Client: The target is the MGS-like domain of the carbamoyl phosphate synthase large chain from Corynebacterium glutamicum.

Target sequence: GALPTEGTVFVTVANRDKRTLILPIQRLALMGYKILATEGTAGMLRRNGIECEVVLKASDIREGVEGKSIVDRIREGEVDLILNTPAGSAGARHDGYDIRAAAVTVGVPLITTVQGVTAAVQGIEALREGVVSVRALQELDHAVKA

Starting minibinder: MTPEERARDQAKIRSVVQAIRKVAKKVGTPDALAFGDKLNRHYREGGDLKGFRELVREALAEADRRAREAQ

Here is the predicted structure of the unmutated complex.
Amino acid sequence: GALPTEGTVFVTVANRDKRTLILPIQRLALMGYKILATEGTAGMLRRNGIECEVVLKASDIREGVEGKSIVDRIREGEVDLILNTPAGSAGARHDGYDIRAAAVTVGVPLITTVQGVTAAVQGIEALREGVVSVRALQELDHAVKA
Amino acid sequence: MTPEERARDQAKIRSVVQAIRKVAKKVGTPDALAFGDKLNRHYREGGDLKGFRELVREALAEADRRAREAQ
Repeated sequence: GALPTEGTVFVTVANRDKRTLILPIQRLALMGYKILATEGTAGMLRRNGIECEVVLKASDIREGVEGKSIVDRIREGEVDLILNTPAGSAGARHDGYDIRAAAVTVGVPLITTVQGVTAAVQGIEALREGVVSVRALQELDHAVKA
Repeated sequence: MTPEERARDQAKIRSVVQAIRKVAKKVGTPDALAFGDKLNRHYREGGDLKGFRELVREALAEADRRAREAQ
């Protein structure tokens, strides 16, 4: 069949949303998307069997950590979709603002709510036919609910 | 719902439509493009988040049915 271009999804989500978003993010990974996540989110994903690459925040760079931040990677076209549910604290807002500004500048879709993430993942799944992913997701759903 | 709450809901729907349509264009089939257009029409017509989620859920259910029949 067709080999649609896989994409790269950046995920950074508030602690309160992490459990709810495990399955949607798993579905993206099973469809072949590469997952980038900040350290806390990456820890949660990995504990749930989801492979991902840990990325630096802009604040990490400002504090002297060497490397490329997620903001740099967004600006350079390395990210196709951003899932960022805000934590609501003042500190989290500064990093979130940098990410959102970069996303707007380069035109990368940024989804900020649990309901939006779920809808987007379901829509993407339907579009990519999901033959392999559908079977795997159904088996995962059954195991989680059982 | 206040006008401000409605505007925020619309902005959220717009972002989701953007994400899905980007993938639809990469897939490029008539069905994929039609689905993206259907979601965009829902957004442009002022549709609410509940209706949007139902449209997406129906599309996924249809994709699941097609996958099972192909096996």

Consultant: All the structures and binding effects we discuss are predicted by computation, not measured in a laboratory.

Client: With the starting design as the reference, what do binder mutations V16Q, V23W, R53W and A59T do?

Consultant: Together they are predicted to be very harmful. In the reference, V16 on binder helix 1 sits against target I111, G116, A119 and A120, and V23 meets target I124 and L127. R53 and A59 only graze the target. The variant has no reliable docking position. Polar glutamine and bulky tryptophan may suit the two valine sites poorly, though their effects cannot be separated.

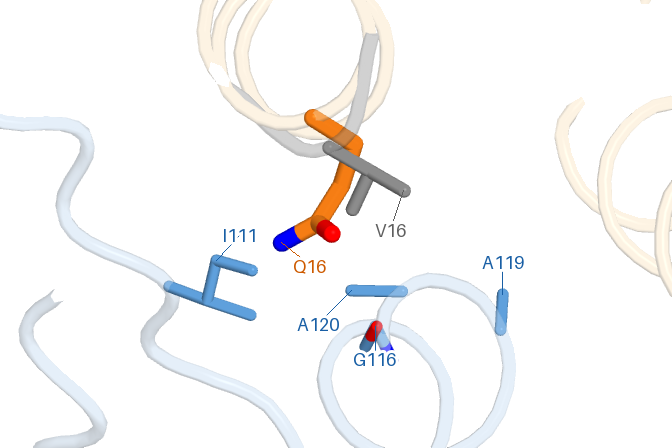
V16Q overlaid on the reference pose, with the old side chain gray, the new one orange and target I111, G116, A119 and A120 blue. The close-ups each come from a single predicted structure, whose polar contacts are dashed; a bond that most other predictions lack is treated as absent in the text.

Client: What about A24L alone?

Consultant: The predicted effect is strongly negative. A24, on helix 1, rests against target L127, and with leucine there the binder cannot be placed with confidence. Both side chains are nonpolar, so lack of room is the likely problem.

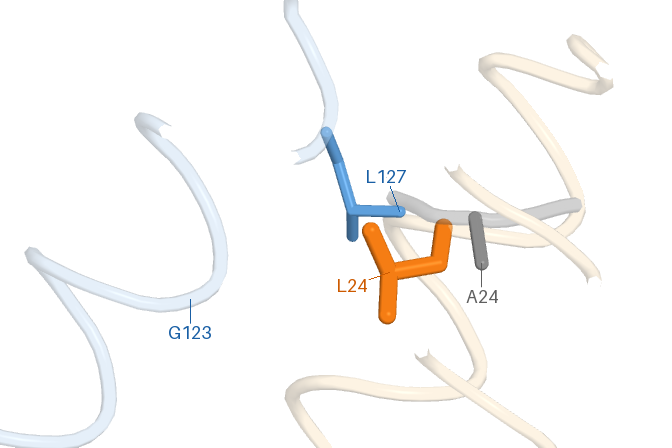
A24L overlaid on the reference pose beside target G123 and L127.

Client: How do V23K, F35V, R53Y and D64V fare?

Consultant: This set is predicted to be highly harmful. V23 and F35, the latter on helix 2, both contact target L127, while R53 and D64 are peripheral. No dependable complex emerges, plausibly because lysine brings charge to a nonpolar patch and valine covers less of it than phenylalanine.

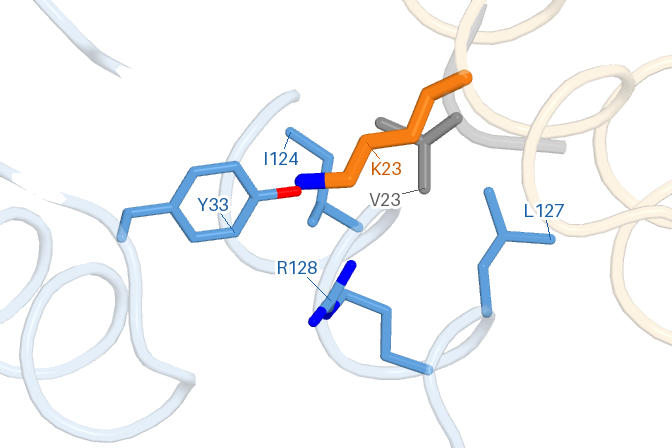
V23K on the reference pose, with target Y33, I124, L127 and R128.

Client: And I20K, V27M, L49T and R68S?

Consultant: They have a large negative predicted effect. Of these positions, only I20 on helix 1 makes substantial contact, lying over target A120 and G123. Such small residues let a hydrophobic side chain approach the helix closely but offer nothing to balance a charge. That may be why this variant has no clear binding mode.

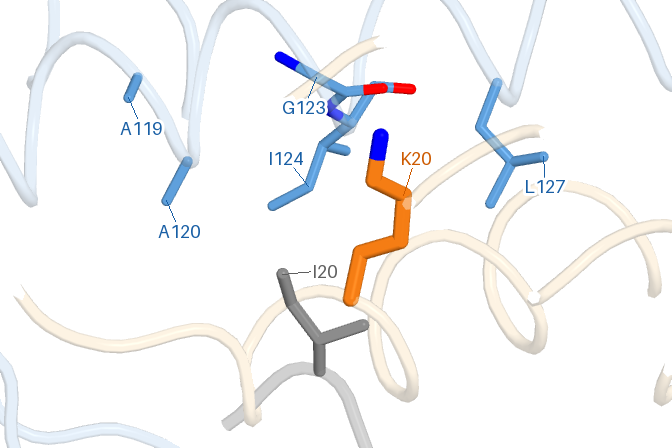
I20K with target A119, A120, G123, I124 and L127.

Client: What happens with A19S, R53Q, A63R and D64L?

Consultant: These are predicted to be very harmful too. A19 on helix 1 lies against target P109, while the others, on helix 3, make only glancing contacts, A63 with target A126 and E129. The variant's placement is uncertain. Added polarity at 19 or bulk at 63 could be responsible.

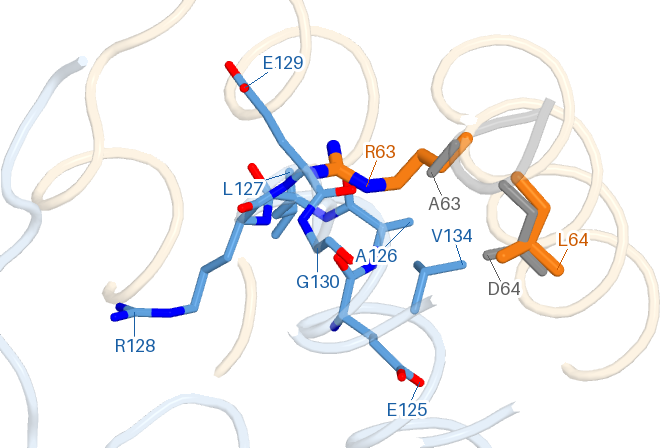
A63R and D64L on the reference pose, near target E125, A126, E129 and V134.

Client: How does the variant with K12T, S15I, A19M and D64I compare?

Consultant: It is predicted to be harmful, though less severely. In the reference, K12 contacts target T113, S15 hydrogen-bonds to the backbone of target L110, and A19 meets target P109. Isoleucine lacks serine's hydroxyl, so helix 1 may lose some hold on this loop, but there is no trustworthy pose to confirm it.

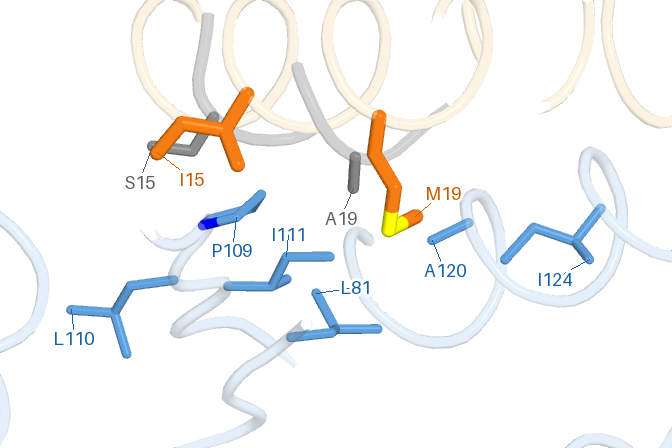
A19M and S15I with target residues including P109, L110 and I111.

Client: Suppose the mutations are A19I, I20F, F35N and V56L.

Consultant: The predicted effect is strongly negative. All four positions touch the target: A19 at P109, I20 at A120 and G123, F35 at G123 and L127, and helix 3's V56 at A119 and Q122. The variant does not dock convincingly, perhaps because three larger side chains crowd a close fit.

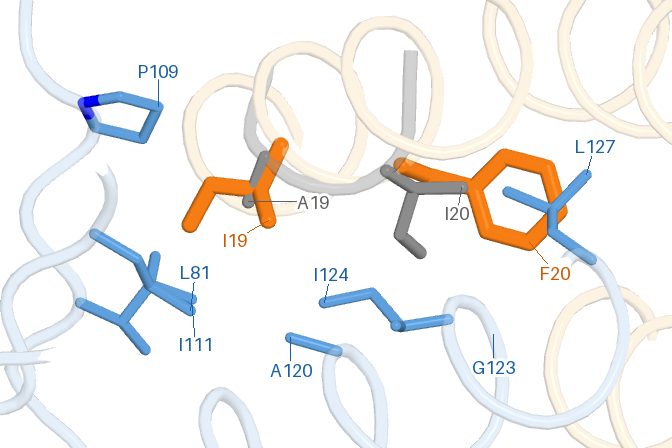
A19I and I20F on the reference pose, near target P109, A120 and G123.

Client: What does V23S do by itself?

Consultant: It is predicted to be harmful. Valine supplies a branched nonpolar surface to target I124 and L127, and with serine the binding geometry becomes uncertain. Serine is probably too small and polar for that patch.

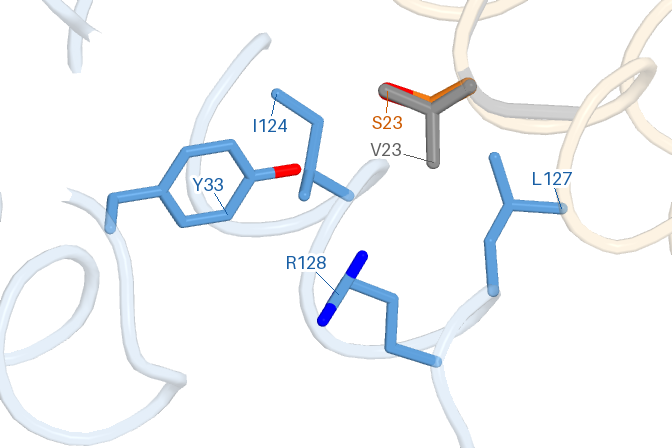
V23S on the reference pose, with target Y33, I124, L127 and R128.

Client: What about D31N, F35Q, L49F and A59G?

Consultant: This combination is predicted to be helpful and becomes the reference. On helix 3, L49 only skims target Q115, whereas F49 settles against Q115 and A119. On helix 2, N31 brushes target A126 where D31 has no steady contact, and Q35 keeps target L127 but loses G123. G59, like alanine, hardly reaches target A126. Elsewhere, binder K22 gains a salt bridge to target D80 and binder A32 meets target L127, while binder K12 leaves target T113. The larger ring at 49 may help, but this variant isolates no mutation.

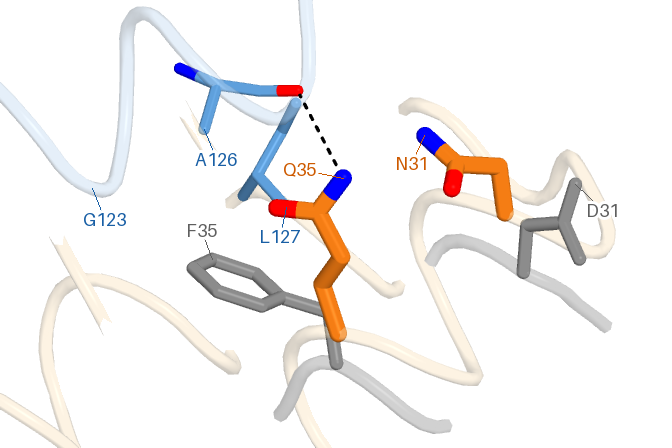
F35Q and D31N with target G123, A126 and L127.

Client: What if N31D reverses one of those?

Consultant: That is predicted to be very harmful, so N31 stays. Its light touch on target A126 hardly explains why the aspartate variant lacks a credible pose. The two side chains are similar in size, which suggests charge matters, possibly through repulsion from target E125 and E129.

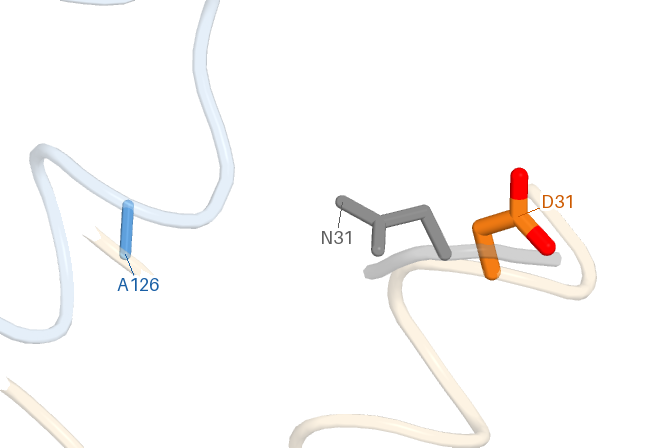
N31D overlaid on the reference pose beside target A126.

Client: And A67K?

Consultant: The predicted effect is strongly positive, making this the new reference. A67, near the end of helix 3, has no lasting target contact, while lysine just reaches target E129. Binder A63 also gains contact with E129, and binder K12 returns to target T113. Attraction to this acidic area is a reasonable inference, although K67 shows no salt bridge and its direct contact is slight for so large a gain.

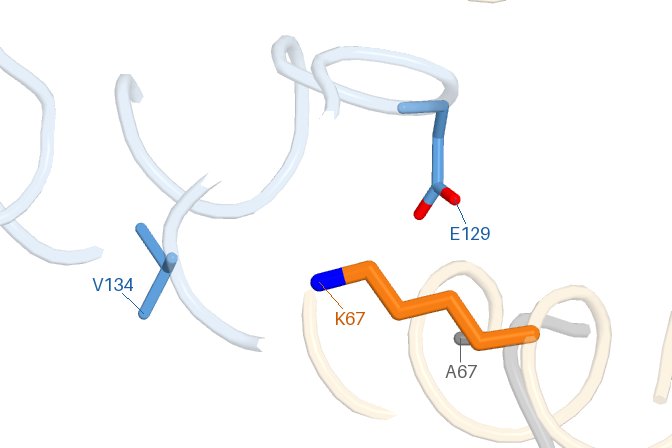
A67K with target E129 and V134.

Client: How does Q35F, restoring the starting residue, turn out?

Consultant: It is predicted to be helpful and is carried into the reference. Glutamine lies against target L127 alone, whereas phenylalanine spans G123, A126 and L127. A flat hydrophobic ring seems better suited to this surface, suggesting that the earlier combination improves despite F35Q.

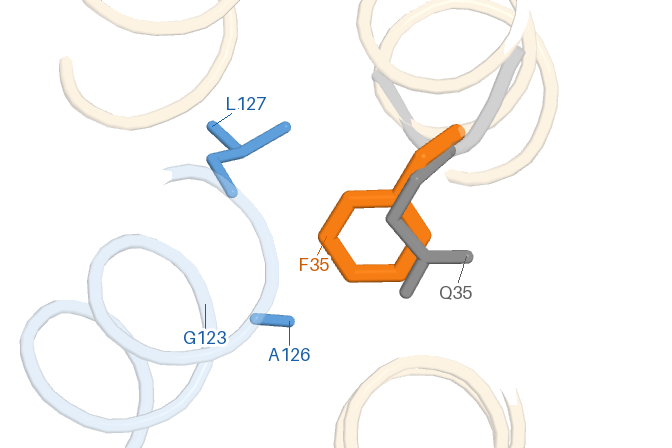
Q35F with target G123, A126 and L127.

Client: What comes of S15L, Q18S, V23E and V27Y?

Consultant: Their predicted effect is large and negative. The binder adopts a different pose, with positions 15 and 18 leaving the target loop around P109. Position 23 trades target I124, L127 and R128 for V131 and V134, and position 27 goes from grazing L127 and R128 to lying against target V134 and Q138. These new contacts apparently fail to replace the original fit.

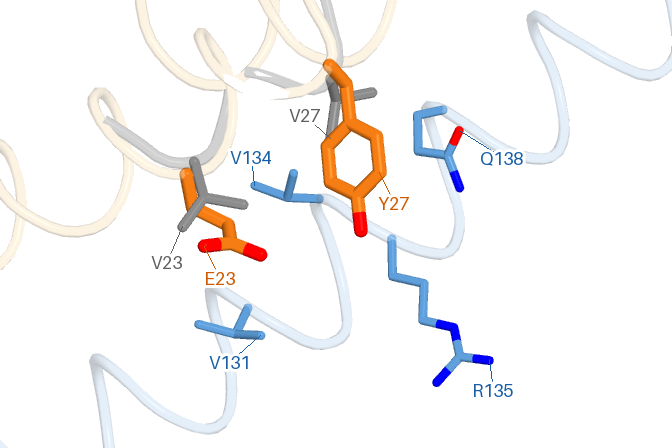
V23E and V27Y with target V131, V134, R135 and Q138, the old binder overlaid on the new pose.

Client: And V23E without the others?

Consultant: Even alone, it is predicted to be highly harmful. Glutamate keeps target I124 and hydrogen-bonds to target Y33, but loses L127 and R128. Binder S15 gains a hydrogen bond to the target L110 backbone, while binder K12 loses one to target Q115. The new bonds probably cannot repay the cost of putting a charge on a nonpolar patch.

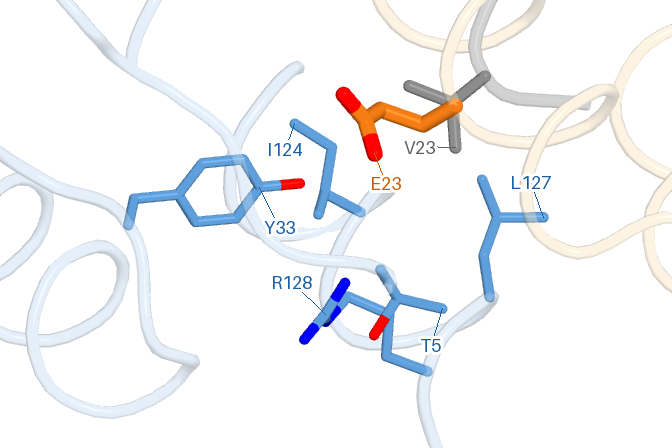
V23E with target T5, Y33, I124, L127 and R128.

Client: What is the effect of A24F?

Consultant: The predicted effect is strongly negative. Alanine fits against target L127, while phenylalanine leaves the complex poorly defined. As with leucine, the likely cause is too much bulk in a tight space.

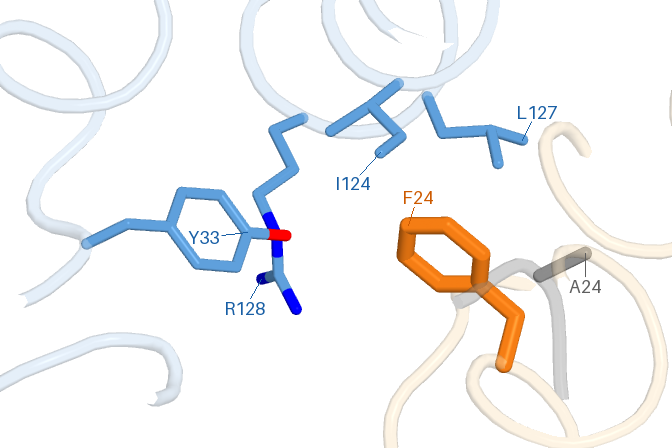
A24F on the reference pose, with target Y33, I124, L127 and R128.

Client: How about Q18E?

Consultant: It is predicted to be very harmful. Either residue at this helix 1 position rests against target P109, and binder V27 even gains contact with target V131, so the contacts do not explain the result. The added negative charge may be unfavorable, since this helix also approaches target D80.

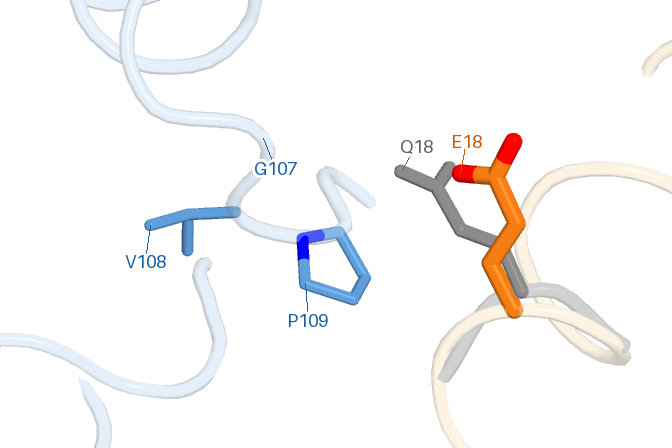
Q18E with target G107, V108 and P109.

Client: Which design is best overall?

Consultant: The reference after Q35F, whose predicted binding is far better than the start's and whose modelled interface is confident. It carries D31N, L49F, A59G and A67K.

Its sequence is: MTPEERARDQAKIRSVVQAIRKVAKKVGTPNALAFGDKLNRHYREGGDFKGFRELVREGLAEADRRKREAQ

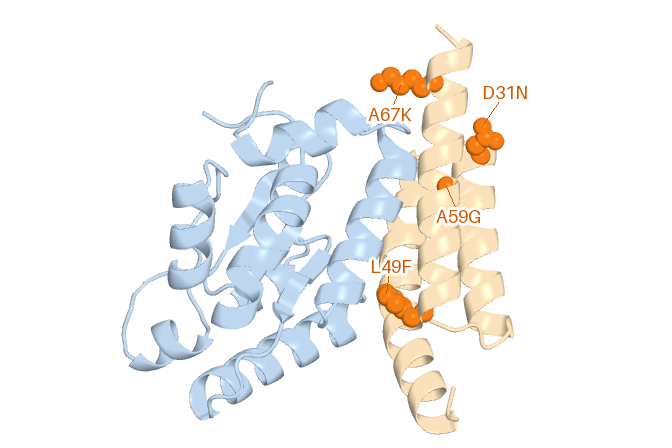
The whole final complex, with the target pale blue, the binder pale orange and side chains that differ from the start as orange spheres.

Client: So what does this target want from a binder?

Consultant: The predictions favor a closely fitted nonpolar face against the target helix from Q115 to E129. On the binder, that means medium hydrophobic side chains at V16, I20 and V23, a small one at A24, and an aromatic ring at F35, with single mutations supporting the last three. Binder F49, V56, L60 and A63 extend the contact along that helix. At the edges, binder Q18, A19 and K22 cover target P109, while lysines 12, 22 and 26 hydrogen-bond to target Q115 and the backbones of D80 and E6, respectively.

The predictions also favor neutral amides at binder positions 18 and 31, and lysine at 67 near target E129. They argue against bulk at 24, polar or charged residues at 23, and negative charge at 18 or 31.